# Swapping side chains on a minibinder for an Acinetobacter DUF5666 protein

Our target was a DUF5666 domain-containing protein from Acinetobacter.

Target sequence: MKFLNLLAVISMLSMSSAYAATLNVKMKKNTQWGEESAQLVTDKGLISIYALELTKKQANDLNTLKKGNCVQIKAKDQTLEKSEGVISIMEFESAKTVKCK

Starting minibinder: QSIFDQVVNLLDEVAKEPGVTLEDLREAFRKLYRALIEAKSRDPKAFSNRDIRKVARGLFRALRKNPGDKDKIIAEAKEVLKKTKEEVEARQ

A model of the two together, with the target as the first chain:
Amino acid sequence: MKFLNLLAVISMLSMSSAYAATLNVKMKKNTQWGEESAQLVTDKGLISIYALELTKKQANDLNTLKKGNCVQIKAKDQTLEKSEGVISIMEFESAKTVKCK
Amino acid sequence: QSIFDQVVNLLDEVAKEPGVTLEDLREAFRKLYRALIEAKSRDPKAFSNRDIRKVARGLFRALRKNPGDKDKIIAEAKEVLKKTKEEVEARQ
Repeated sequence: MKFLNLLAVISMLSMSSAYAATLNVKMKKNTQWGEESAQLVTDKGLISIYALELTKKQANDLNTLKKGNCVQIKAKDQTLEKSEGVISIMEFESAKTVKCK
Repeated sequence: QSIFDQVVNLLDEVAKEPGVTLEDLREAFRKLYRALIEAKSRDPKAFSNRDIRKVARGLFRALRKNPGDKDKIIAEAKEVLKKTKEEVEARQ
């Protein structure tokens, strides 16, 4: 029971109003995989997604993305950081191909 | 009190709990790195997504490298947090 109380305290530190962010991009290359990240080269720049704890579905979403695809990426808004032309995402949610235009 | 100190203190409390499984530690580590994400959203200039990635990598590496050794997992996790705190403070 004490461990469950600790989890509750830890969860309070991470409680937030999670705002969904949607990025709409066109892929310039197929998804590139690094050791700790998925790299999406897009018309809006490089998107670097933290990949060490992706679910199987999340990894599959990213693996299906091909050069030329128009893609809707969903993530928690607070976890996006834009710096030096790179968009860094810590809490990727999902991606899907969408109709271009 | 920095968020890194708060997380280290919580890890000390986790170390005292008997019967903690590897999966329990993984869940605690997920919540702890999310606490860093939340702290950054409240003070975006304090540290970066790169700092959080370094912590997350170290936490989950400690789990992978030390299956069944809670004390070693927690010691390595604390070391990652302390090193990251030092790096962040050195930039200020």

All the structures and binding verdicts here were computed, not measured.

## 1. A35H+I37Y

We began in the binder's second helix with A35H+I37Y. Ala35 had touched target Leu13, and Ile37 had rested against target Thr79, Met90 and Glu91. With these swaps, predicted affinity fell sharply. No reliable binding position emerged, perhaps because one or both rings lacked room. The starting design remained our parent, the best so far and the basis for the next variant.

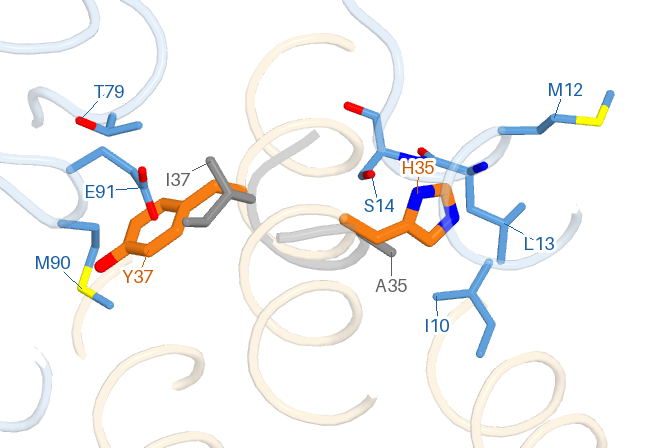
Here are A35H+I37Y, overlaid on the parent's pose near target Leu13, Thr79 and Met90, with old side chains gray, new ones orange and target residues blue. Here and below, any dashes link polar atoms that lie close in one sampled model; only those that persist from model to model count as bonds in the text.

## 2. L10F+N49W

Next came L10F+N49W. Binder Leu10, in helix 1, had touched target Ile10, while Asn49, in helix 3, had hydrogen-bonded with target Thr79, Glu81 and Ser88. In predicted binding, this was a long step backward from the parent. The binder could not be placed with confidence; added bulk at either site may have been responsible.

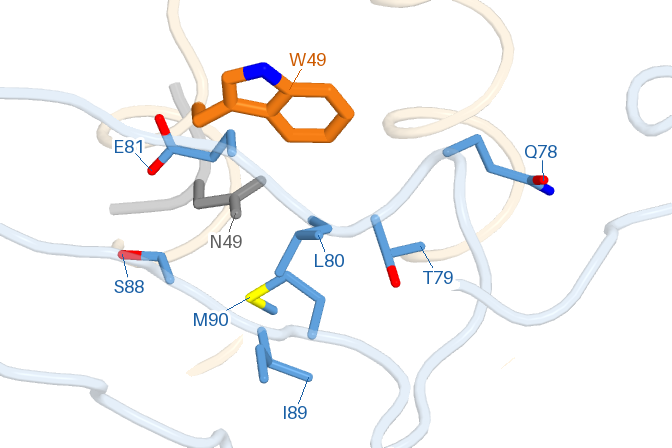
N49W is shown with target Thr79, Glu81, Ser88 and Met90.

## 3. R53F

R53F replaced a helix 3 arginine that had hydrogen-bonded to target Ser48 and leaned on target Tyr50 and Met90. This binder was predicted to grip about as firmly as the parent, which stayed. The ring met target Ile49, Tyr50 and Met90, and binder Arg64 gained a salt bridge to target Glu35, plausibly offsetting the lost hydrogen bond.

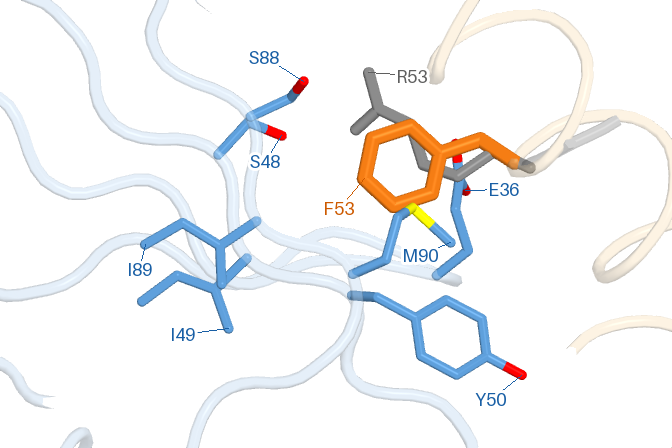
We see R53F beside target Ser48, Ile49, Tyr50 and Met90.

## 4. R34M+I52K

R34M+I52K removed one charge and added another. Binder Arg34, in helix 2, had formed a salt bridge with target Glu91, and Ile52, in helix 3, had touched target Met90. Computed affinity dropped steeply, and no convincing complex appeared. Breaking a charge pair or pushing lysine into a greasy contact could each have been costly.

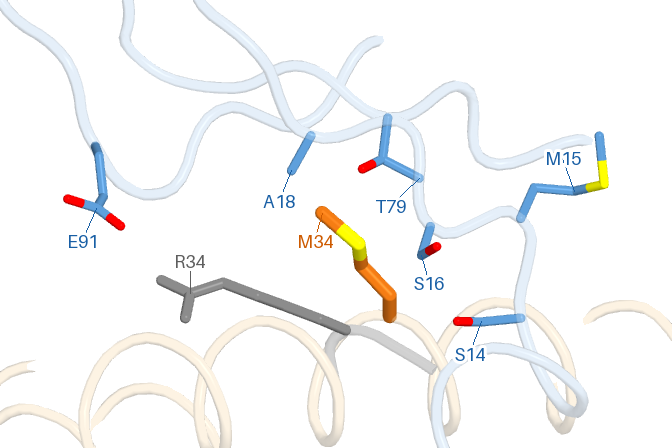
R34M appears with target Ser14, Met15, Ser16 and Glu91.

## 5. N49L+A56Y

In helix 3, N49L+A56Y replaced the hydrogen-bonding asparagine and an alanine lying against target Tyr50. For predicted binding this was neither gain nor loss, so the parent stood. Binder Leu49 made no lasting contact, but Tyr56 touched target Tyr50 and Met90 and hydrogen-bonded to the latter's backbone. One swap may have compensated for the other.

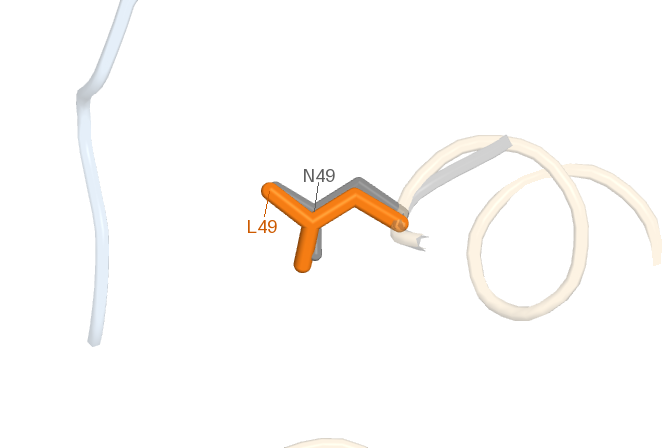
This view shows N49L, with the old binder overlaid on the new pose.

## 6. L32R

L32R changed a helix 2 leucine that had rested on target Ile10. The resulting binder was expected to hold less firmly than the parent. Its placement was uncertain, though a charged side chain was probably a poor substitute in a hydrophobic contact.

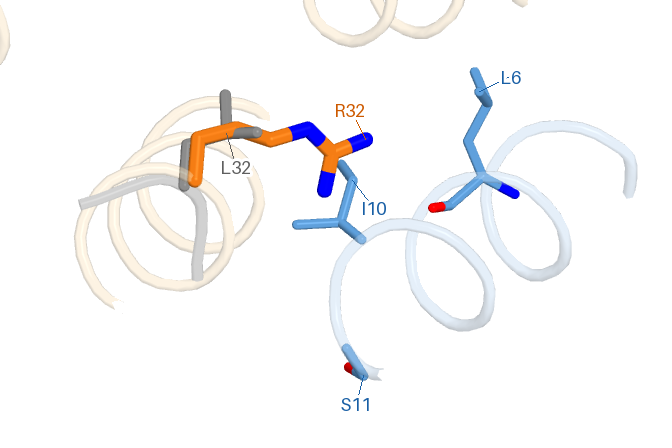
L32R is overlaid on the parent's pose near target Leu6, Ile10 and Ser11.

## 7. E13D

E13D shortened a helix 1 glutamate that had touched target Leu6. Predicted affinity stayed about where it was, and the swap was not kept. The aspartate only grazed that leucine, suggesting that the contact had contributed little.

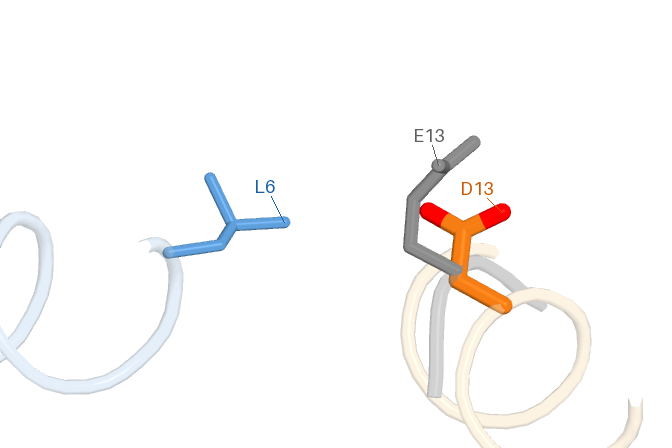
Here is E13D next to target Leu6.

## 8. S41K+R53F

Then came S41K+R53F. Binder Ser41, in helix 2, had touched target Gln78, while Arg53 had contacted target Ser48, Tyr50 and Met90. In predicted binding, the pair was a large improvement, and it became the parent.

The binder shifted. Its Lys41 formed a salt bridge with target Glu91, lay along target Gln78 and Thr79, and made a backbone hydrogen bond to that glutamine. Its Phe53 settled among target Glu36, Ser37, Ser48, Ile49, Tyr50 and Met90. Remember that R53F alone had been neutral, so the lysine apparently mattered, by itself or together with the ring.

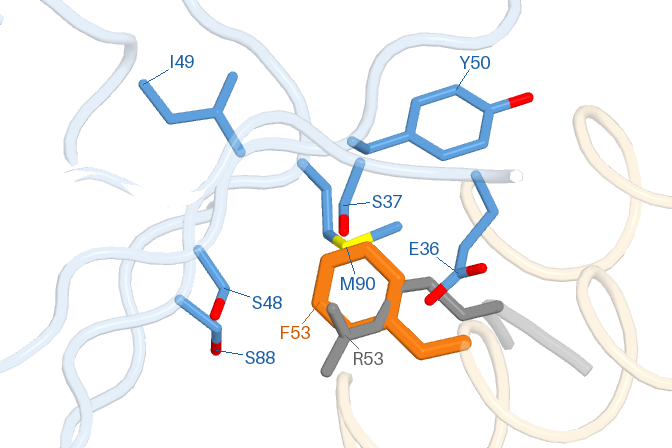
R53F is shown among target Glu36, Ser37, Ser48, Ile49, Tyr50 and Met90.

## 9. K40Y

On this new parent, K40Y replaced a helix 2 lysine that had paired with target Glu81. The variant's modelled grip was weaker. The tyrosine hydrogen-bonded to target Thr79 and the binder moved, so a neutral bond seemed not to repay the lost salt bridge.

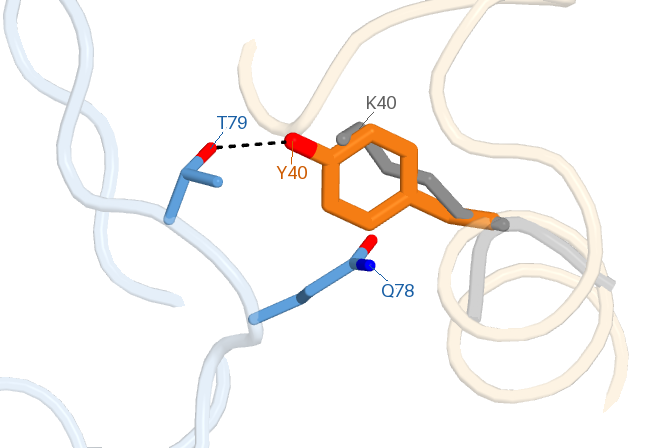
K40Y appears near target Gln78 and Thr79, with the old binder overlaid on the new pose.

## 10. S48Y

S48Y enlarged the binder's own Ser48, a loop residue that had just brushed target Glu81. With this swap, predicted affinity fell. The ring did lie against that glutamate, but binder Lys41 lost its hydrogen bond to target Gln78 and its contact with target Thr79. The new contact may have disturbed more useful ones.

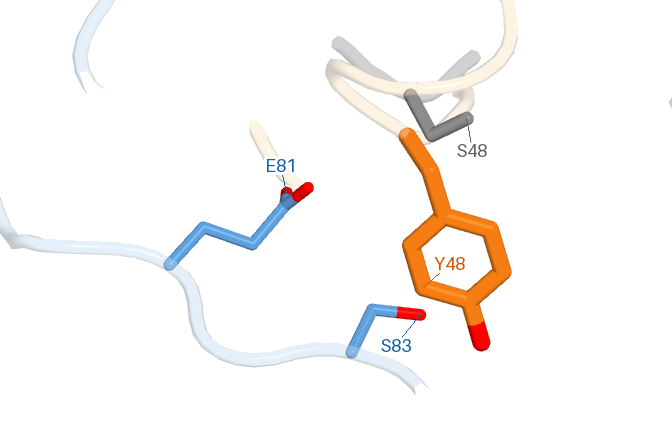
We see S48Y with target Glu81 and Ser83.

## 11. R30V+K41H

R30V+K41H altered two positive residues in helix 2. Binder Arg30 had touched target Glu53, and Lys41 had engaged target Gln78, Thr79 and Glu91. For computed binding, this was a major setback. The valine still reached target Glu53, but the histidine kept only target Gln78. Being shorter and mostly neutral, histidine was a plausible culprit, although the swaps were not tested separately.

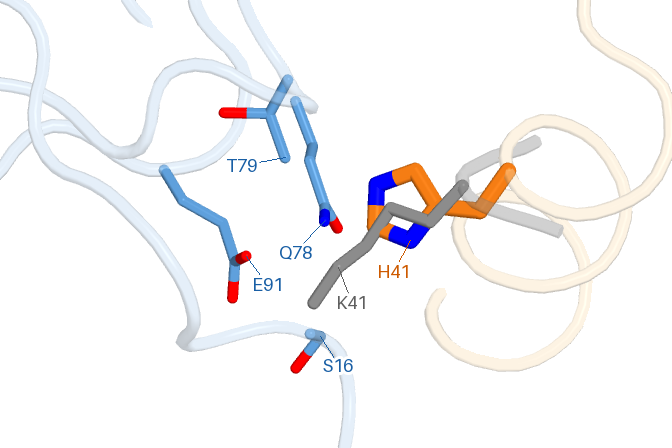
K41H is shown near target Gln78, Thr79 and Glu91.

## 12. F53S

F53S removed the binder ring that had nestled against target Tyr50, Met90 and their neighbours. It yielded a binder predicted to grip far less firmly than the parent. The serine scarcely reached target Met90, and the pose changed. This position apparently needed enough side chain to cover the patch, as arginine and phenylalanine both had.

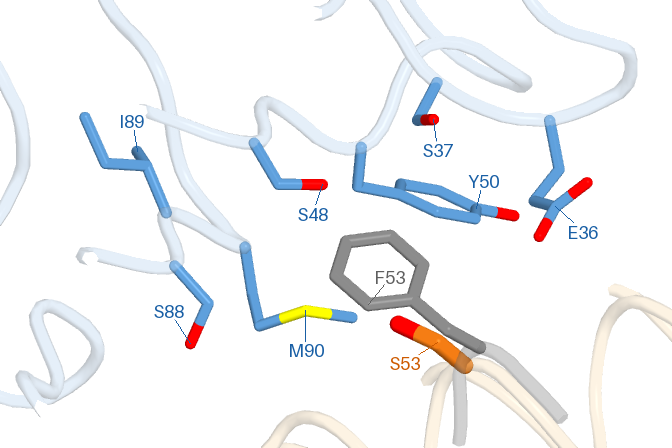
Here is F53S with target Glu36, Tyr50 and Met90.

## 13. R64Y

Further along helix 3, R64Y replaced an arginine that had formed a salt bridge with target Glu35. Predicted affinity fell a long way. The tyrosine hydrogen-bonded to the same glutamate, while binder Ala56 and Phe60 lost touch with target Glu36 and Glu35, respectively. That acidic loop seemed to prefer a charged partner.

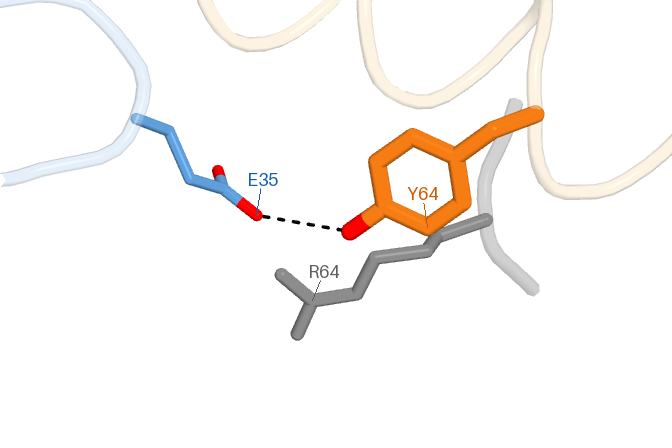
R64Y appears beside target Glu35.

## 14. R34N

R34N changed a binder arginine that, in this parent, had bridged to both target Glu53 and Glu91. In modelled binding, it was a large step down. The asparagine only skimmed target Tyr50 and Glu53, presumably lacking both the reach and the charge to hold the two acids.

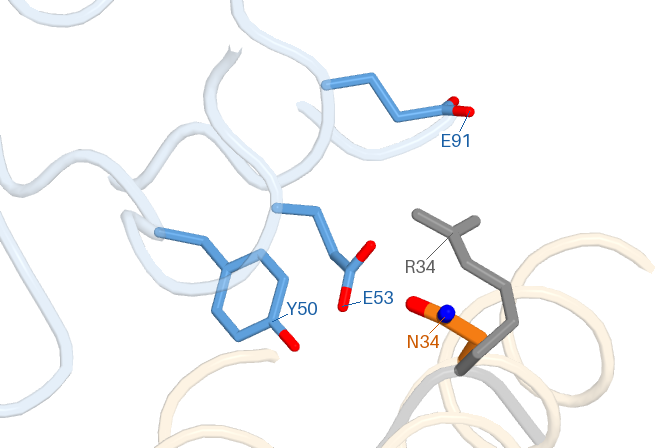
We see R34N with target Tyr50, Glu53 and Glu91.

## 15. I37G+N49L

In I37G+N49L, binder Ile37 had covered target Tyr50 and Met90, and Asn49 had bonded with target Thr79, Glu81 and Ser88. The predicted grip was far looser than the parent's, with no dependable pose. Glycine offers no side chain and can destabilize a helix, and this time Leu49 had no Tyr56 on the binder to help. Either swap could have contributed.

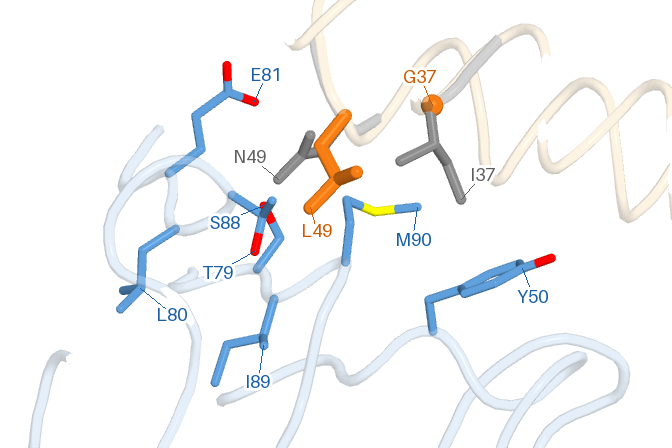
I37G+N49L is overlaid on the parent's pose near target Tyr50, Thr79, Ser88 and Met90.

## 16. Y33Q+K40Y

Y33Q+K40Y took us back to helix 2, where binder Tyr33 had lain against target Tyr50 and Leu52, and Lys40 had paired with target Glu81. Expected affinity dropped heavily. Both new side chains made only glancing contact. Since K40Y alone had cost less, losing the aromatic packing at position 33 probably added to the damage.

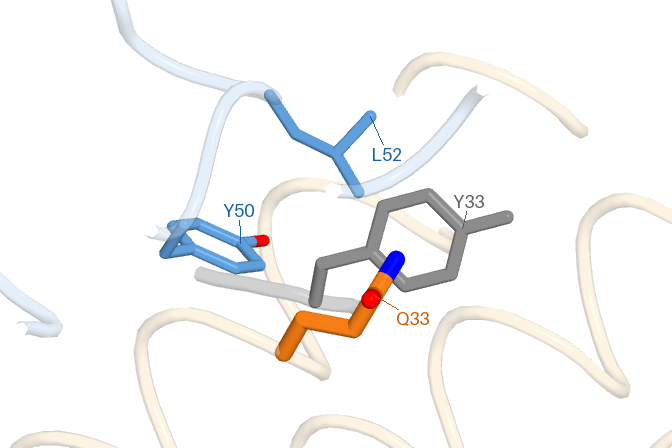
Y33Q is shown beside target Tyr50 and Leu52.

## 17. I52W

I52W enlarged a binder isoleucine that had sat on target Met90. In predicted binding, this was a severe loss against the parent. The tryptophan reached target Tyr50 as well, but the binder shifted, and its Tyr33, Ile37 and Lys41 each lost contacts. The large ring may have pushed helix 2 out of place.

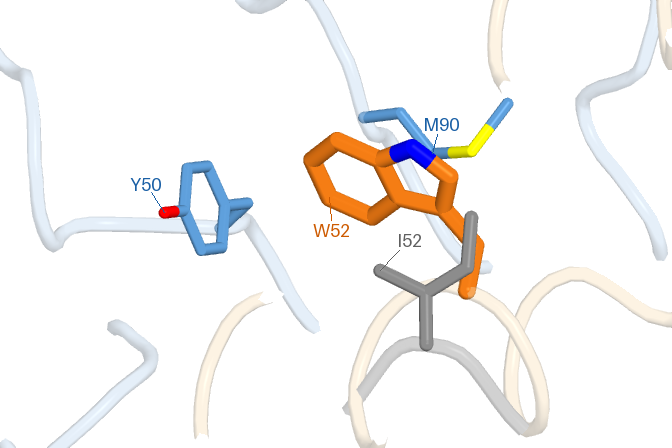
Here is I52W with target Tyr50 and Met90.

## 18. N49W

N49W, now on its own, replaced the binder asparagine bonded to target Thr79, Glu81 and Ser88. This binder was predicted to hold far more weakly, and no trustworthy pose was found. Leucine had been tolerated here alongside A56Y, so tryptophan's bulk probably compounded the loss of hydrogen bonds.

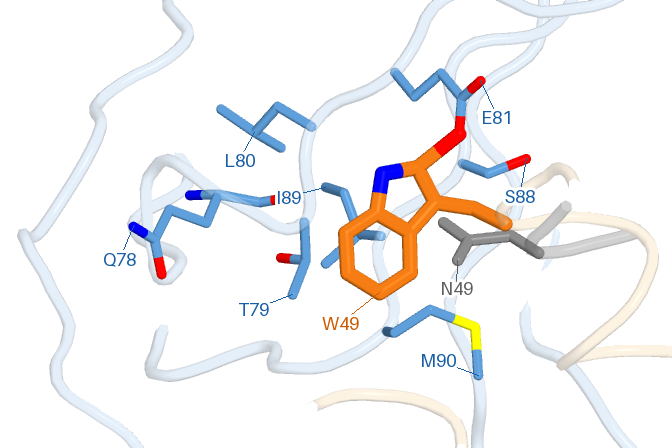
N49W appears among target Thr79, Glu81, Ser88 and Met90.

## 19. F53L

F53L trimmed the binder ring that had touched target Glu36, Ser37, Ser48, Ile49, Tyr50 and Met90. With this swap, predicted affinity rose, and the variant became the parent. The leucine retained target Glu36, Tyr50 and Met90, while binder Asn49 gained a hydrogen bond to the backbone of target Ser88. Perhaps leucine covered the hydrophobic patch while letting its neighbour settle in.

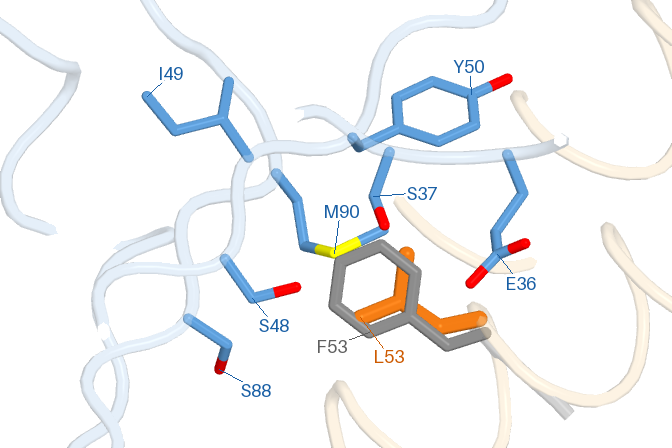
We see F53L with target Glu36, Tyr50, Ser88 and Met90.

## What this target wanted

The best design overall carried S41K+R53L relative to the start, and was predicted to bind far better, with a confidently modelled interface.

Its sequence: QSIFDQVVNLLDEVAKEPGVTLEDLREAFRKLYRALIEAKKRDPKAFSNRDILKVARGLFRALRKNPGDKDKIIAEAKEVLKKTKEEVEARQ

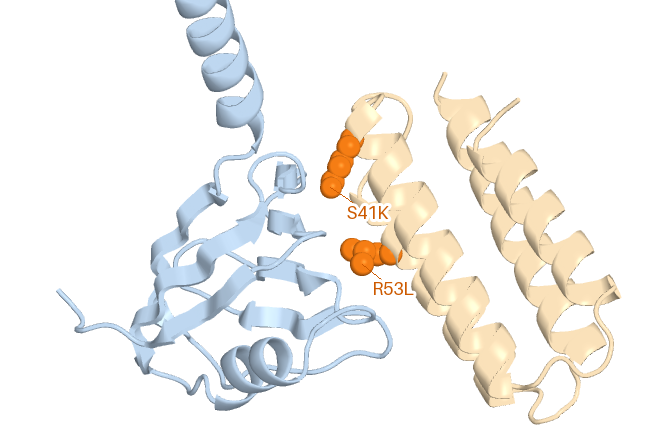
The whole final complex has the target in pale blue, the binder in pale orange and the side chains that differ from the start as orange spheres.

So what should you take away? The predictions favored a hydrophobic centre, built from helices 2 and 3, over target Tyr50 and Met90. Binder Tyr33, Ile37, Ile52 and Leu53 supplied it. Fit counted for more than size: at position 53, leucine beat phenylalanine, and serine did far worse. Beside that centre, binder Asn49 offered compact hydrogen bonding to the target's strands.

Around it, the predictions favored long, positive side chains facing the target's acids. Binder Arg34 paired with target Glu53 and Glu91, Lys40 with target Glu81, Lys41 with target Glu91, and Arg64 with target Glu35. Binder Arg57 and Arg61 also formed salt bridges, though neither was varied.

The things to avoid, by these predictions, were neutral replacements for the tested salt bridges at binder positions 34, 40 and 64, tryptophan at 49 or 52, and tyrosine at 48. Several swaps won a new contact while loosening others, so a side chain was best judged by what happened across the whole interface.